Scientist: The target is hydroxymethylglutaryl-CoA reductase from an Anaerolineae bacterium: MSSTPVSILSKFYEQDSLHNTDDGFELVFRNRLAPTTLIGVGPLTIDGEQYSGEQVVIQLERPREGHSRPPTPIVRTAEQISDEKRVSFGVNVIARVAVSGPQLSPGPYRVALALRTKEVGDITVTADDEIVAEP

The starting binder is a nanobody: QVQLVESGGGLVQPGGSLRLSCAASGFTLSRALSSWVRQAPGEGFEWVSSITPDADISDGDSAKGRFTTSRDDAKNTLYLQMSNLQPEDTGVYYCATIFHDDDGIAGLSWGQGTQVTVSS

In silico complex, binder last:
């Protein structure tokens, strides 16, 4: 069907991945479209609140394929990714984004991650997710 | 109005060939990052190939050696030439693009798809 920007961009987001951690919260993106080269990451926006720099840690990892061990993940803060310190972001690579800070209250959230790519410039991946209340 | 329209699908016998087209309007395809993806019945989306604005082509495992991606900038059209088609290539083929509009805002467009069926 005809695409809308929000619904199509959510294909890069792993639905239901938003959750709290001991040190903050975490969510997961996956490159489903084209090999890209990251020359910048961030801000991450959660319902209008922005996170950037050293509080945002990106772990790039490949999903397990069969019984093979995946390669060691690449771990960078958003501040460590720049035009001078580029990072490859291939198809099917998972970007696990962890944020240090206050945990999120249960409820729905609009998430957005800004990416600067060498191949096509700046893009923003958006999606809706939620933090589930514990019983 | 941004639009992508896929065409060229159909029914072919194993070993056959098809050329898919993706006509773009509302933006310049030569400045976009474009991909072919496909979905078999009951399956998720599988990346087939991509072409960057600089015309650098990347192929997924399903495309290597059998499919060729190209772009005609004058016609603002993306192509996928498929050869030696097999039943496992059956599915709906989509083109998808990341582009910037006239205001510099990035968008993602996705066509309605064209059906490819490979059957005896």
């Amino acid at each position: 069907m005809s695409s809308t920007p929000v619904s199509i961009l959510s294909k890069f987001y792993e639905q239901d991945s938003l959750h709290n951690t001991d040190d903050g919260f975490e969510l997961v993106f996956r490159n489903r479209l084209a090999p890209t080269t990251l020359i910048g990451v961030g801000p991450l926006t959660i319902d209008g609140e922005q996170y950037s720099g050293e509080q945002v840690v990106i772990q790039l990892e490949r999903p397990r394929e069969g019984h093979s061990r995946p390669p060691t993940p690449i771990v960078r803060t958003a501040e460590q990714i720049s035009d001078e310190k580029r990072v490859s972001f291939g198809v099917n690579v998972i970007a696990r984004v962890a944020v240090s800070g206050p945990q999120l209250s249960p409820g729905p959230y609009r998430v957005a991650l800004a990416l600067r790519t060498k191949e096509v410039g700046d893009i923003t991946v958006t999606a809706d997710d939620e933090i589930v209340a514990e019983p | 109005q941004v639009q992508l329209v896929e065409s060229g699908g159909g029914l072919v016998q194993p070993g056959g060939s098809l050329r898919l087209s993706c006509a773009a309007s509302g933006f310049t395809l030569s400045r976009a990052l474009s991909s072919w993806v496909r979905q078999a019945p009951g399956e998720g989306f599988e990346w087939v190939s991509s072409i960057t604005p600089d015309a650098d082509i990347s192929d997924g495992d399903s495309a290597k050696g059998r499919f060729t991606t190209s772009r005609d900038d004058a016609k603002n059209t993306l192509y996928l030439q498929m050869s030696n088609l097999q039943p496992e290539d059956t599915g709906v083929y989509y083109c998808a693009t990341i582009f910037h509009d006239d205001d510099g805002i990035a968008g993602l467009s996705w066509g309605q798809g064209t059906q490819v069926t490979v059957s005896s």

Where does it sit?

Colleague: Mostly on target loops, around Leu33 to Pro35 and Glu119 to Ile123, with its CDR3 also reaching the target's Ile8, Leu9 and Phe12. Numbering is sequential along each chain, with no antibody scheme. All structures and outcomes here are computed, not measured.

Scientist: What does serine in place of the binder's Asp102 do?

Colleague: That CDR3 aspartate has no lasting target contact. Predicted affinity is about the same, and the starting design stays the baseline. Serine makes no steady contact either, which probably explains the indifference.

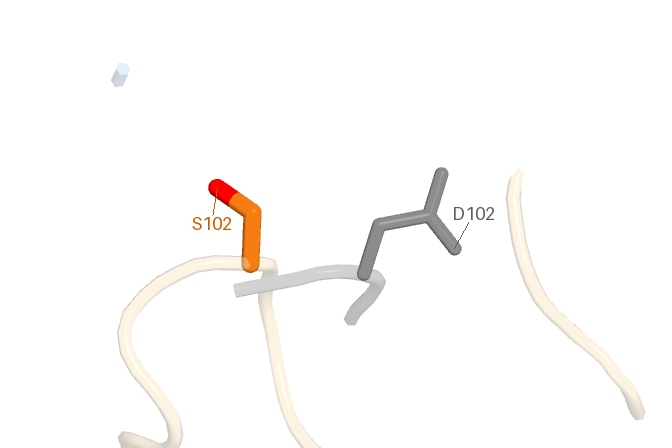
Serine in place of Asp102, with no target residue near enough to draw; close-ups show old side chains gray, new ones orange and target residues blue. Each close-up shows one of several predicted models, with close polar atoms joined by dashes; the text follows the consensus of the predictions, so the two can differ.

Scientist: And histidine in place of Pro53, with alanine in place of Ser109?

Colleague: Pro53 in CDR2 grazes target Glu119, while Ser109 in CDR3 has no regular partner. Predicted affinity is lower. Neither new residue engages the target, and binder Ile98 loses target Ile123, but neither substitution can be singled out.

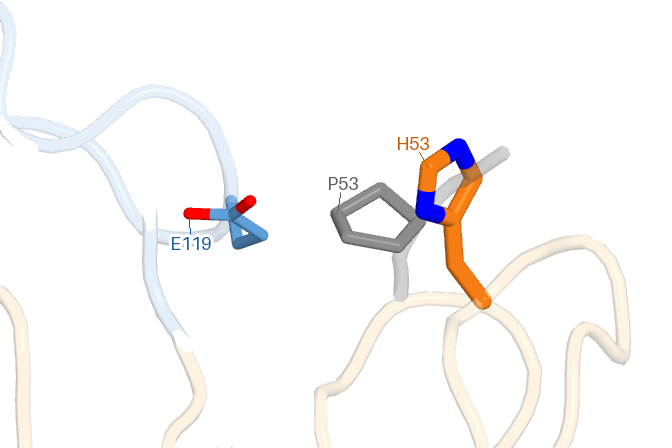
Histidine in place of Pro53, with target Glu119.

Scientist: What about tryptophan in place of Arg31 and leucine in place of Pro53?

Colleague: Arg31 in CDR1 brushes target Val120, as Pro53 does Glu119. This variant has far lower predicted affinity. Tryptophan finds no stable contact, and leucine only skims those two residues. Such small contact changes don't explain the drop.

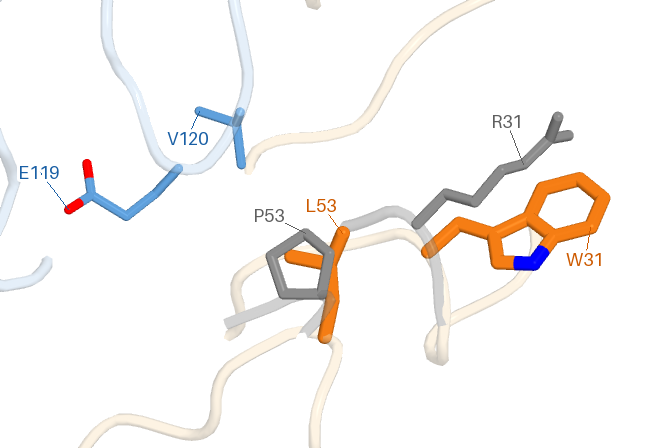
Leucine in place of Pro53 and tryptophan in place of Arg31, with target Glu119 and Val120.

Scientist: Suppose CDR3 has phenylalanine in place of Ile98 and tryptophan in place of Ala106?

Colleague: Ile98 lies against target Leu33, Val120 and Ile123, and Ala106 also meets Ile123. Predicted affinity is far lower, and the binder can't be placed reliably. Two aromatic rings may overfill this hydrophobic patch.

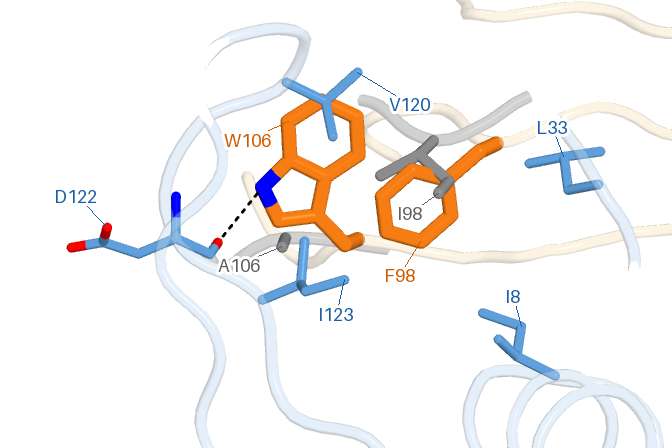
Phenylalanine in place of Ile98 and tryptophan in place of Ala106, with target Leu33, Val120 and Ile123.

Scientist: In CDR2, how about aspartate in place of Ser50 and asparagine in place of Ser58?

Colleague: Ser50 hydrogen-bonds to the backbone of target Leu33 and touches Ala34, while Ser58 rests on target Pro35. The pair gives far lower predicted affinity, with no dependable binding geometry. Charged aspartate cannot donate a hydrogen bond as serine does and may be costly to bury, though asparagine could contribute.

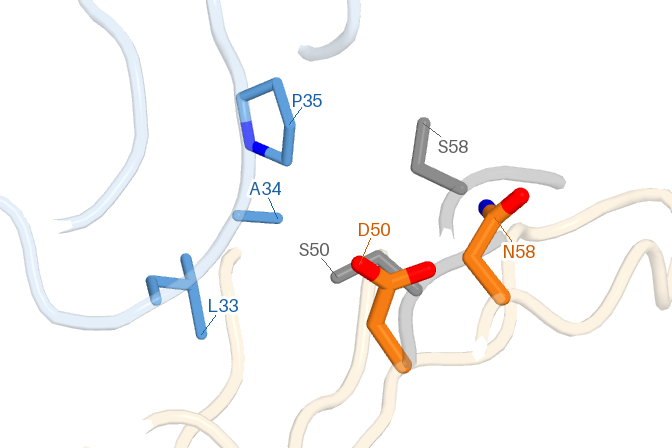
Aspartate in place of Ser50 and asparagine in place of Ser58, with target Leu33, Ala34 and Pro35.

Scientist: What comes of aspartate in place of Thr52 and leucine in place of Gly107?

Colleague: Thr52 in CDR2 contacts target Glu119, and Gly107 in CDR3 has no steady partner. Predicted affinity is higher, making this the baseline. The binder shifts, and Leu107 settles against target Val6 and Ile8. Framework Val2 also meets Val6, and framework Leu4 gains a backbone hydrogen bond to target Thr4. These gains plausibly outweigh the hydrogen bonds lost by binder Trp47 and His100, and Asp52's closeness to the like-charged Glu119.

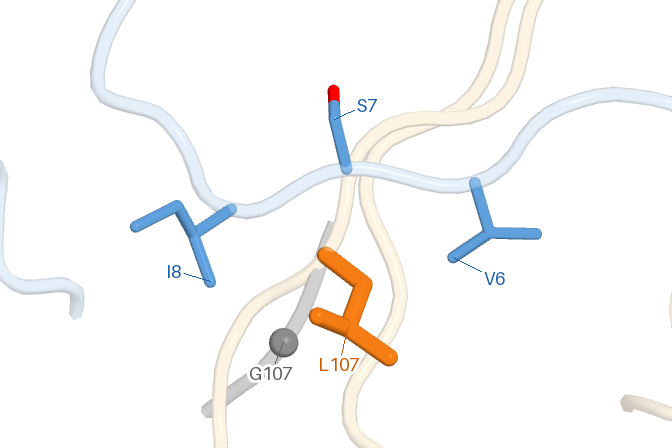
Leucine in place of Gly107, with target Val6, Ser7 and Ile8.

Scientist: And isoleucine in place of the neighboring Leu108?

Colleague: Leu108 pairs its backbone with target Ser7 and touches target Phe12 and Leu33. Predicted affinity comes out far lower. Isoleucine meets target Ile8 and Leu9 instead, the Ser7 bond disappears, and those new framework contacts go too. Branching nearer the backbone may disturb the loop in this setting.

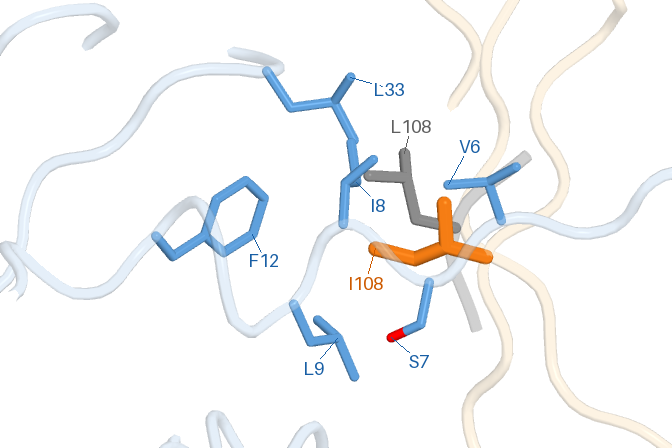
Isoleucine in place of Leu108, with target Ser7, Ile8, Leu9, Phe12 and Leu33.

Scientist: What does alanine in place of Arg31 do?

Colleague: The arginine only grazes target Val120. With alanine, predicted affinity is lower. That light touch persists, and binder Asp52 is no longer close to the charge of target Glu119, so the contacts offer no clear reason.

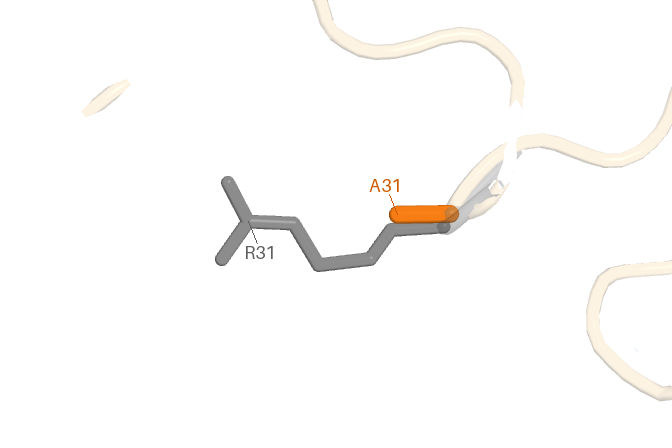
Alanine in place of Arg31, with no target residue near enough to draw.

Scientist: How about serine in place of Thr28 and glycine in place of Leu107?

Colleague: Thr28 in CDR1 has no lasting contact, while Leu107 covers target Val6 and Ile8. Predicted affinity is lower. Neither replacement engages the target, the binder shifts, and its Val2 contact and Leu4 hydrogen bond vanish. Since Asp52 remains, this suggests leucine drove the earlier gain, although the second substitution prevents a clean test.

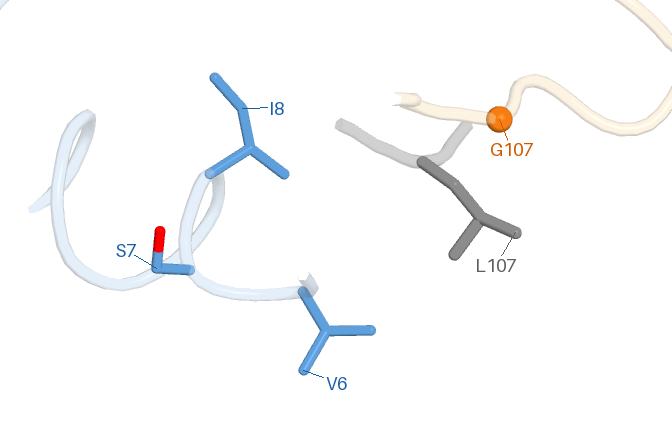
Glycine in place of Leu107, with target Val6, Ser7 and Ile8.

Scientist: What about isoleucine in place of His100, tyrosine in place of Leu108 and leucine in place of Ser109?

Colleague: These CDR3 residues hydrogen-bond to the target backbone at Asp122, Ser7 and Pro5, respectively. The variant's predicted affinity is lower. Tyrosine lies against target Leu9, Lys11 and Phe12, but the other replacements make only glancing contact, and those bonds are gone. Hydrophobic bulk apparently doesn't compensate.

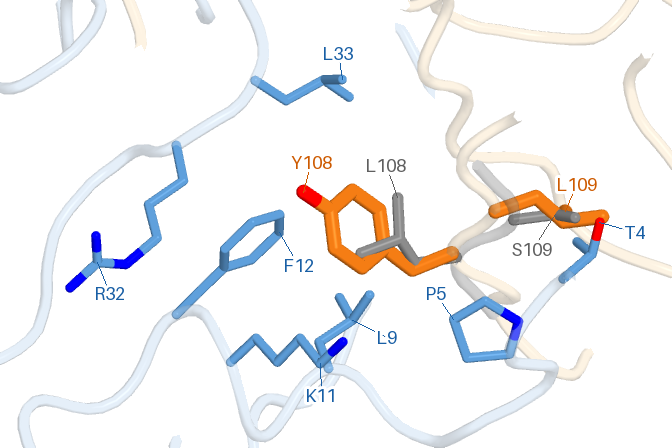
Tyrosine in place of Leu108 and leucine in place of Ser109, with target Thr4, Pro5, Leu9, Lys11 and Phe12.

Scientist: And valine in place of Ala96, with isoleucine in place of Thr97?

Colleague: Both original residues sit at the base of CDR3, lightly touching target Leu33. Predicted affinity is far lower, and no trustworthy arrangement emerges. Larger side chains might distort the loop's footing.

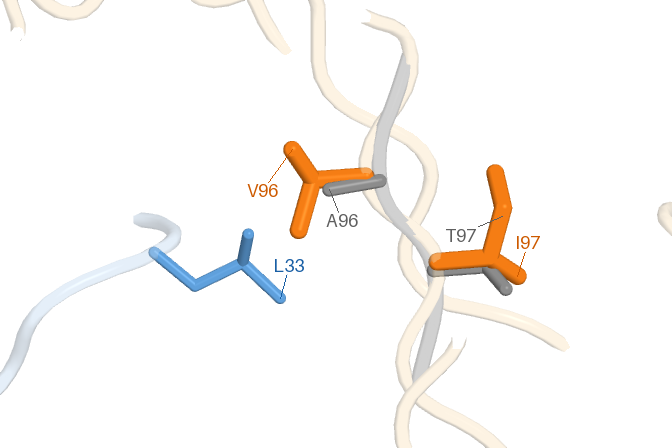
Valine in place of Ala96 and isoleucine in place of Thr97, laid onto the earlier design's pose, with target Leu33.

Scientist: What happens with leucine in place of Ile98?

Colleague: Ile98 now nestles among target Leu9, Leu33 and Val120. The substitution leaves predicted affinity lower. Leucine keeps those partners and adds target Ile123, so lost packing isn't the explanation. Isoleucine's shape may support the loop better.

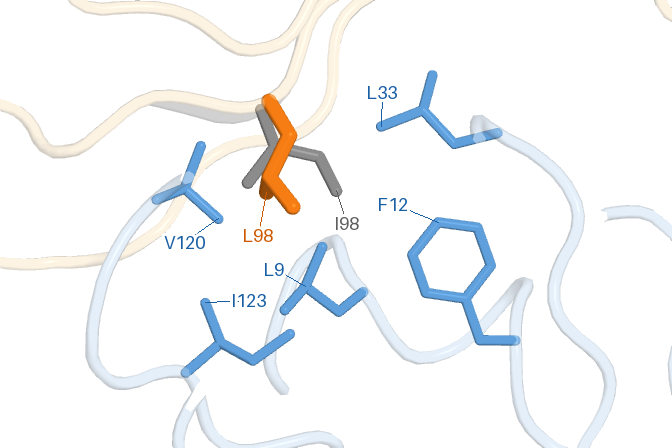
Leucine in place of Ile98, with target Leu9, Leu33, Val120 and Ile123.

Scientist: And alanine in place of Ser109, alone?

Colleague: The serine hydrogen-bonds to the backbone of target Pro5. Predicted affinity is higher, and this becomes the baseline. Alanine only skims target Thr4 to Val6, but binder Trp110 now pairs backbones with Pro5, and binder Phe99 reaches Val6. Removing the hydroxyl may let the main chains align.

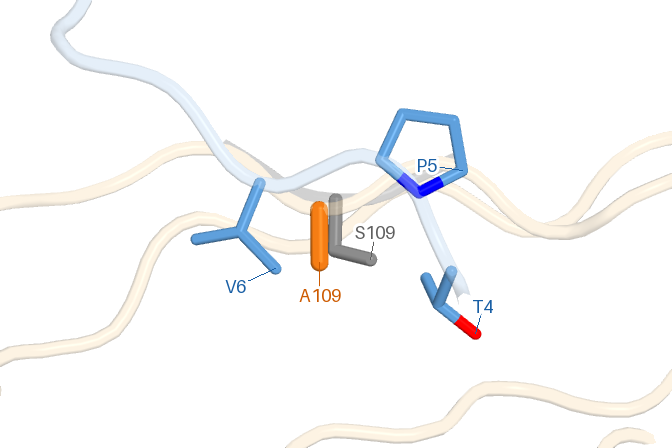
Alanine in place of Ser109, with target Thr4, Pro5 and Val6.

Scientist: What of asparagine in place of Ser58, serine in place of Asp103 and serine in place of Ala109?

Colleague: Ser58 touches target Pro35, Asp103 in CDR3 has no steady partner, and Ala109 brushes target Thr4 to Val6. Together the substitutions give lower predicted affinity. Their own contacts are unchanged, but binder Trp110 loses its bond to Pro5, and binder Leu4 no longer rests on Thr4. That fits a preference for alanine at 109 without isolating it.

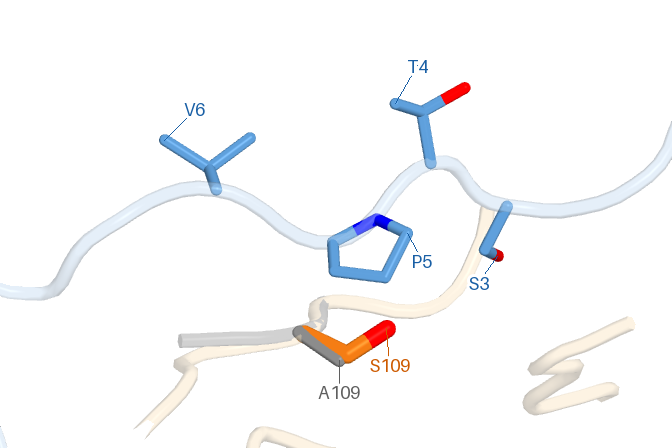
Serine in place of Ala109, with target Ser3 to Val6.

Scientist: How about alanine in place of the binder's Leu33, and tyrosine in place of both Asp54 and Leu107?

Colleague: That CDR1 leucine contacts target Ala34, Glu119 and Val120. Asp54 in CDR2 grazes target Lys118, and Leu107 covers target Val6 and Ile8. Predicted affinity is far lower, with the binder's placement uncertain. Altering two hydrophobic anchors at once is a plausible cause.

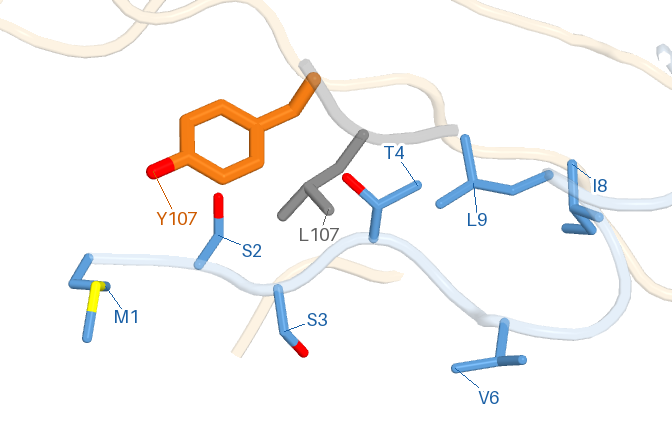
Tyrosine in place of Leu107, with target Thr4, Val6, Ile8 and Leu9.

Scientist: What does histidine in place of Pro53 do by itself?

Colleague: Proline now leans on target Glu119. Predicted affinity is essentially unchanged, so the baseline stays. Histidine hydrogen-bonds to the target backbone at Lys118 and Glu119 and touches Val120, while binder Asp52 and Asp56 form salt bridges with Lys118. The cost of stripping water from these polar groups may cancel the benefit.

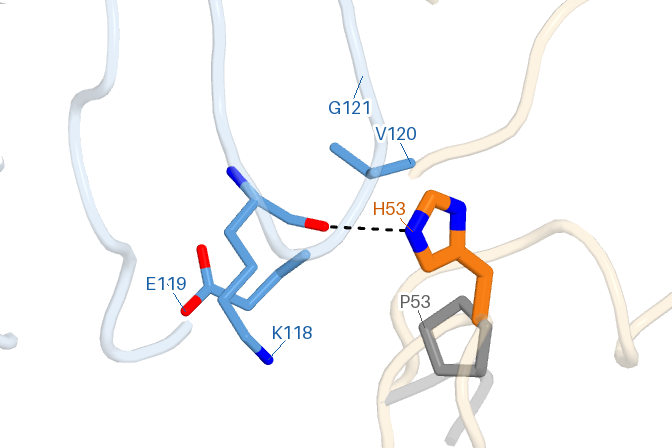
Histidine in place of Pro53, with target Lys118 to Gly121.

Scientist: And asparagine in place of Ser35, histidine in place of Pro53 and isoleucine in place of Leu108?

Colleague: Ser35 in CDR1 touches target Leu33 and hydrogen-bonds to its backbone. Pro53 meets target Glu119, and Leu108 contacts target Ser7 and Leu33. Predicted affinity is higher, and all three substitutions are kept. Asn35 still touches Leu33, without the bond. His53 makes the same backbone bonds as before, and binder Asp52 and Asp54 gain salt bridges to target Lys118. Ile108 meets target Leu9 and this time preserves the Ser7 backbone bond. Neither histidine nor isoleucine helped alone, so the surrounding sequence probably matters, and asparagine's share is unknown.

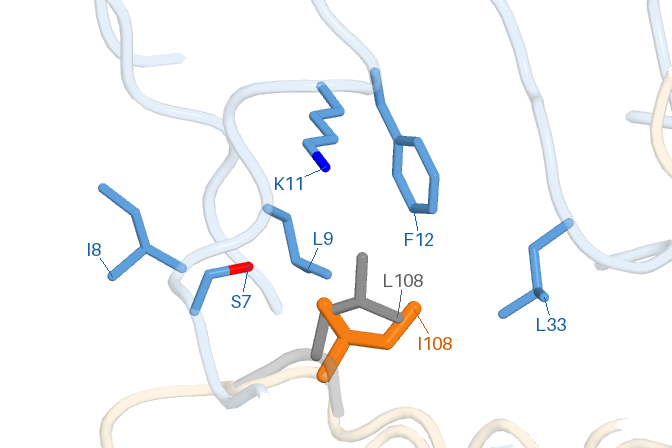
Isoleucine in place of Leu108, with target Ser7, Leu9 and Leu33.

Scientist: Which design is best overall?

Colleague: That one, with a confidently modelled interface and far higher predicted affinity than the start. It carries Asn35, Asp52, His53, Leu107, Ile108 and Ala109: QVQLVESGGGLVQPGGSLRLSCAASGFTLSRALSNWVRQAPGEGFEWVSSIDHDADISDGDSAKGRFTTSRDDAKNTLYLQMSNLQPEDTGVYYCATIFHDDDGIALIAWGQGTQVTVSS

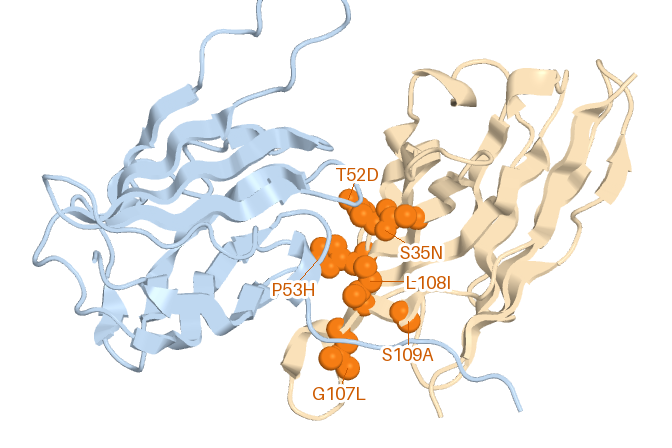
The final complex, with the target pale blue, the binder pale orange and side chains that differ from the start as orange spheres.

Scientist: So what does this target want from a binder?

Colleague: The predictions favor a CDR3 lying along the target's N-terminal stretch: leucine at 107 over target Val6 and Ile8, a small alanine at 109, and backbone bonds from positions 108 and 110 to target Ser7 and Pro5. Position 108 takes leucine or isoleucine, the latter apparently only where that pairing survives.

They also favor aliphatic side chains at binder positions 33 and 98 against target Val120, with isoleucine preferred at 98. Binder Trp47 covers target Leu33 to Pro35, and His100 bonds to the backbone of target Asp122. In CDR2, histidine at 53 and nearby aspartates complement target Lys118, though those contacts alone bring no predicted gain.

The predictions disfavor trimming Arg31, and combinations that enlarge positions 96 to 98, put a negative charge at 50 or remove the binder's leucines at 33 and 107.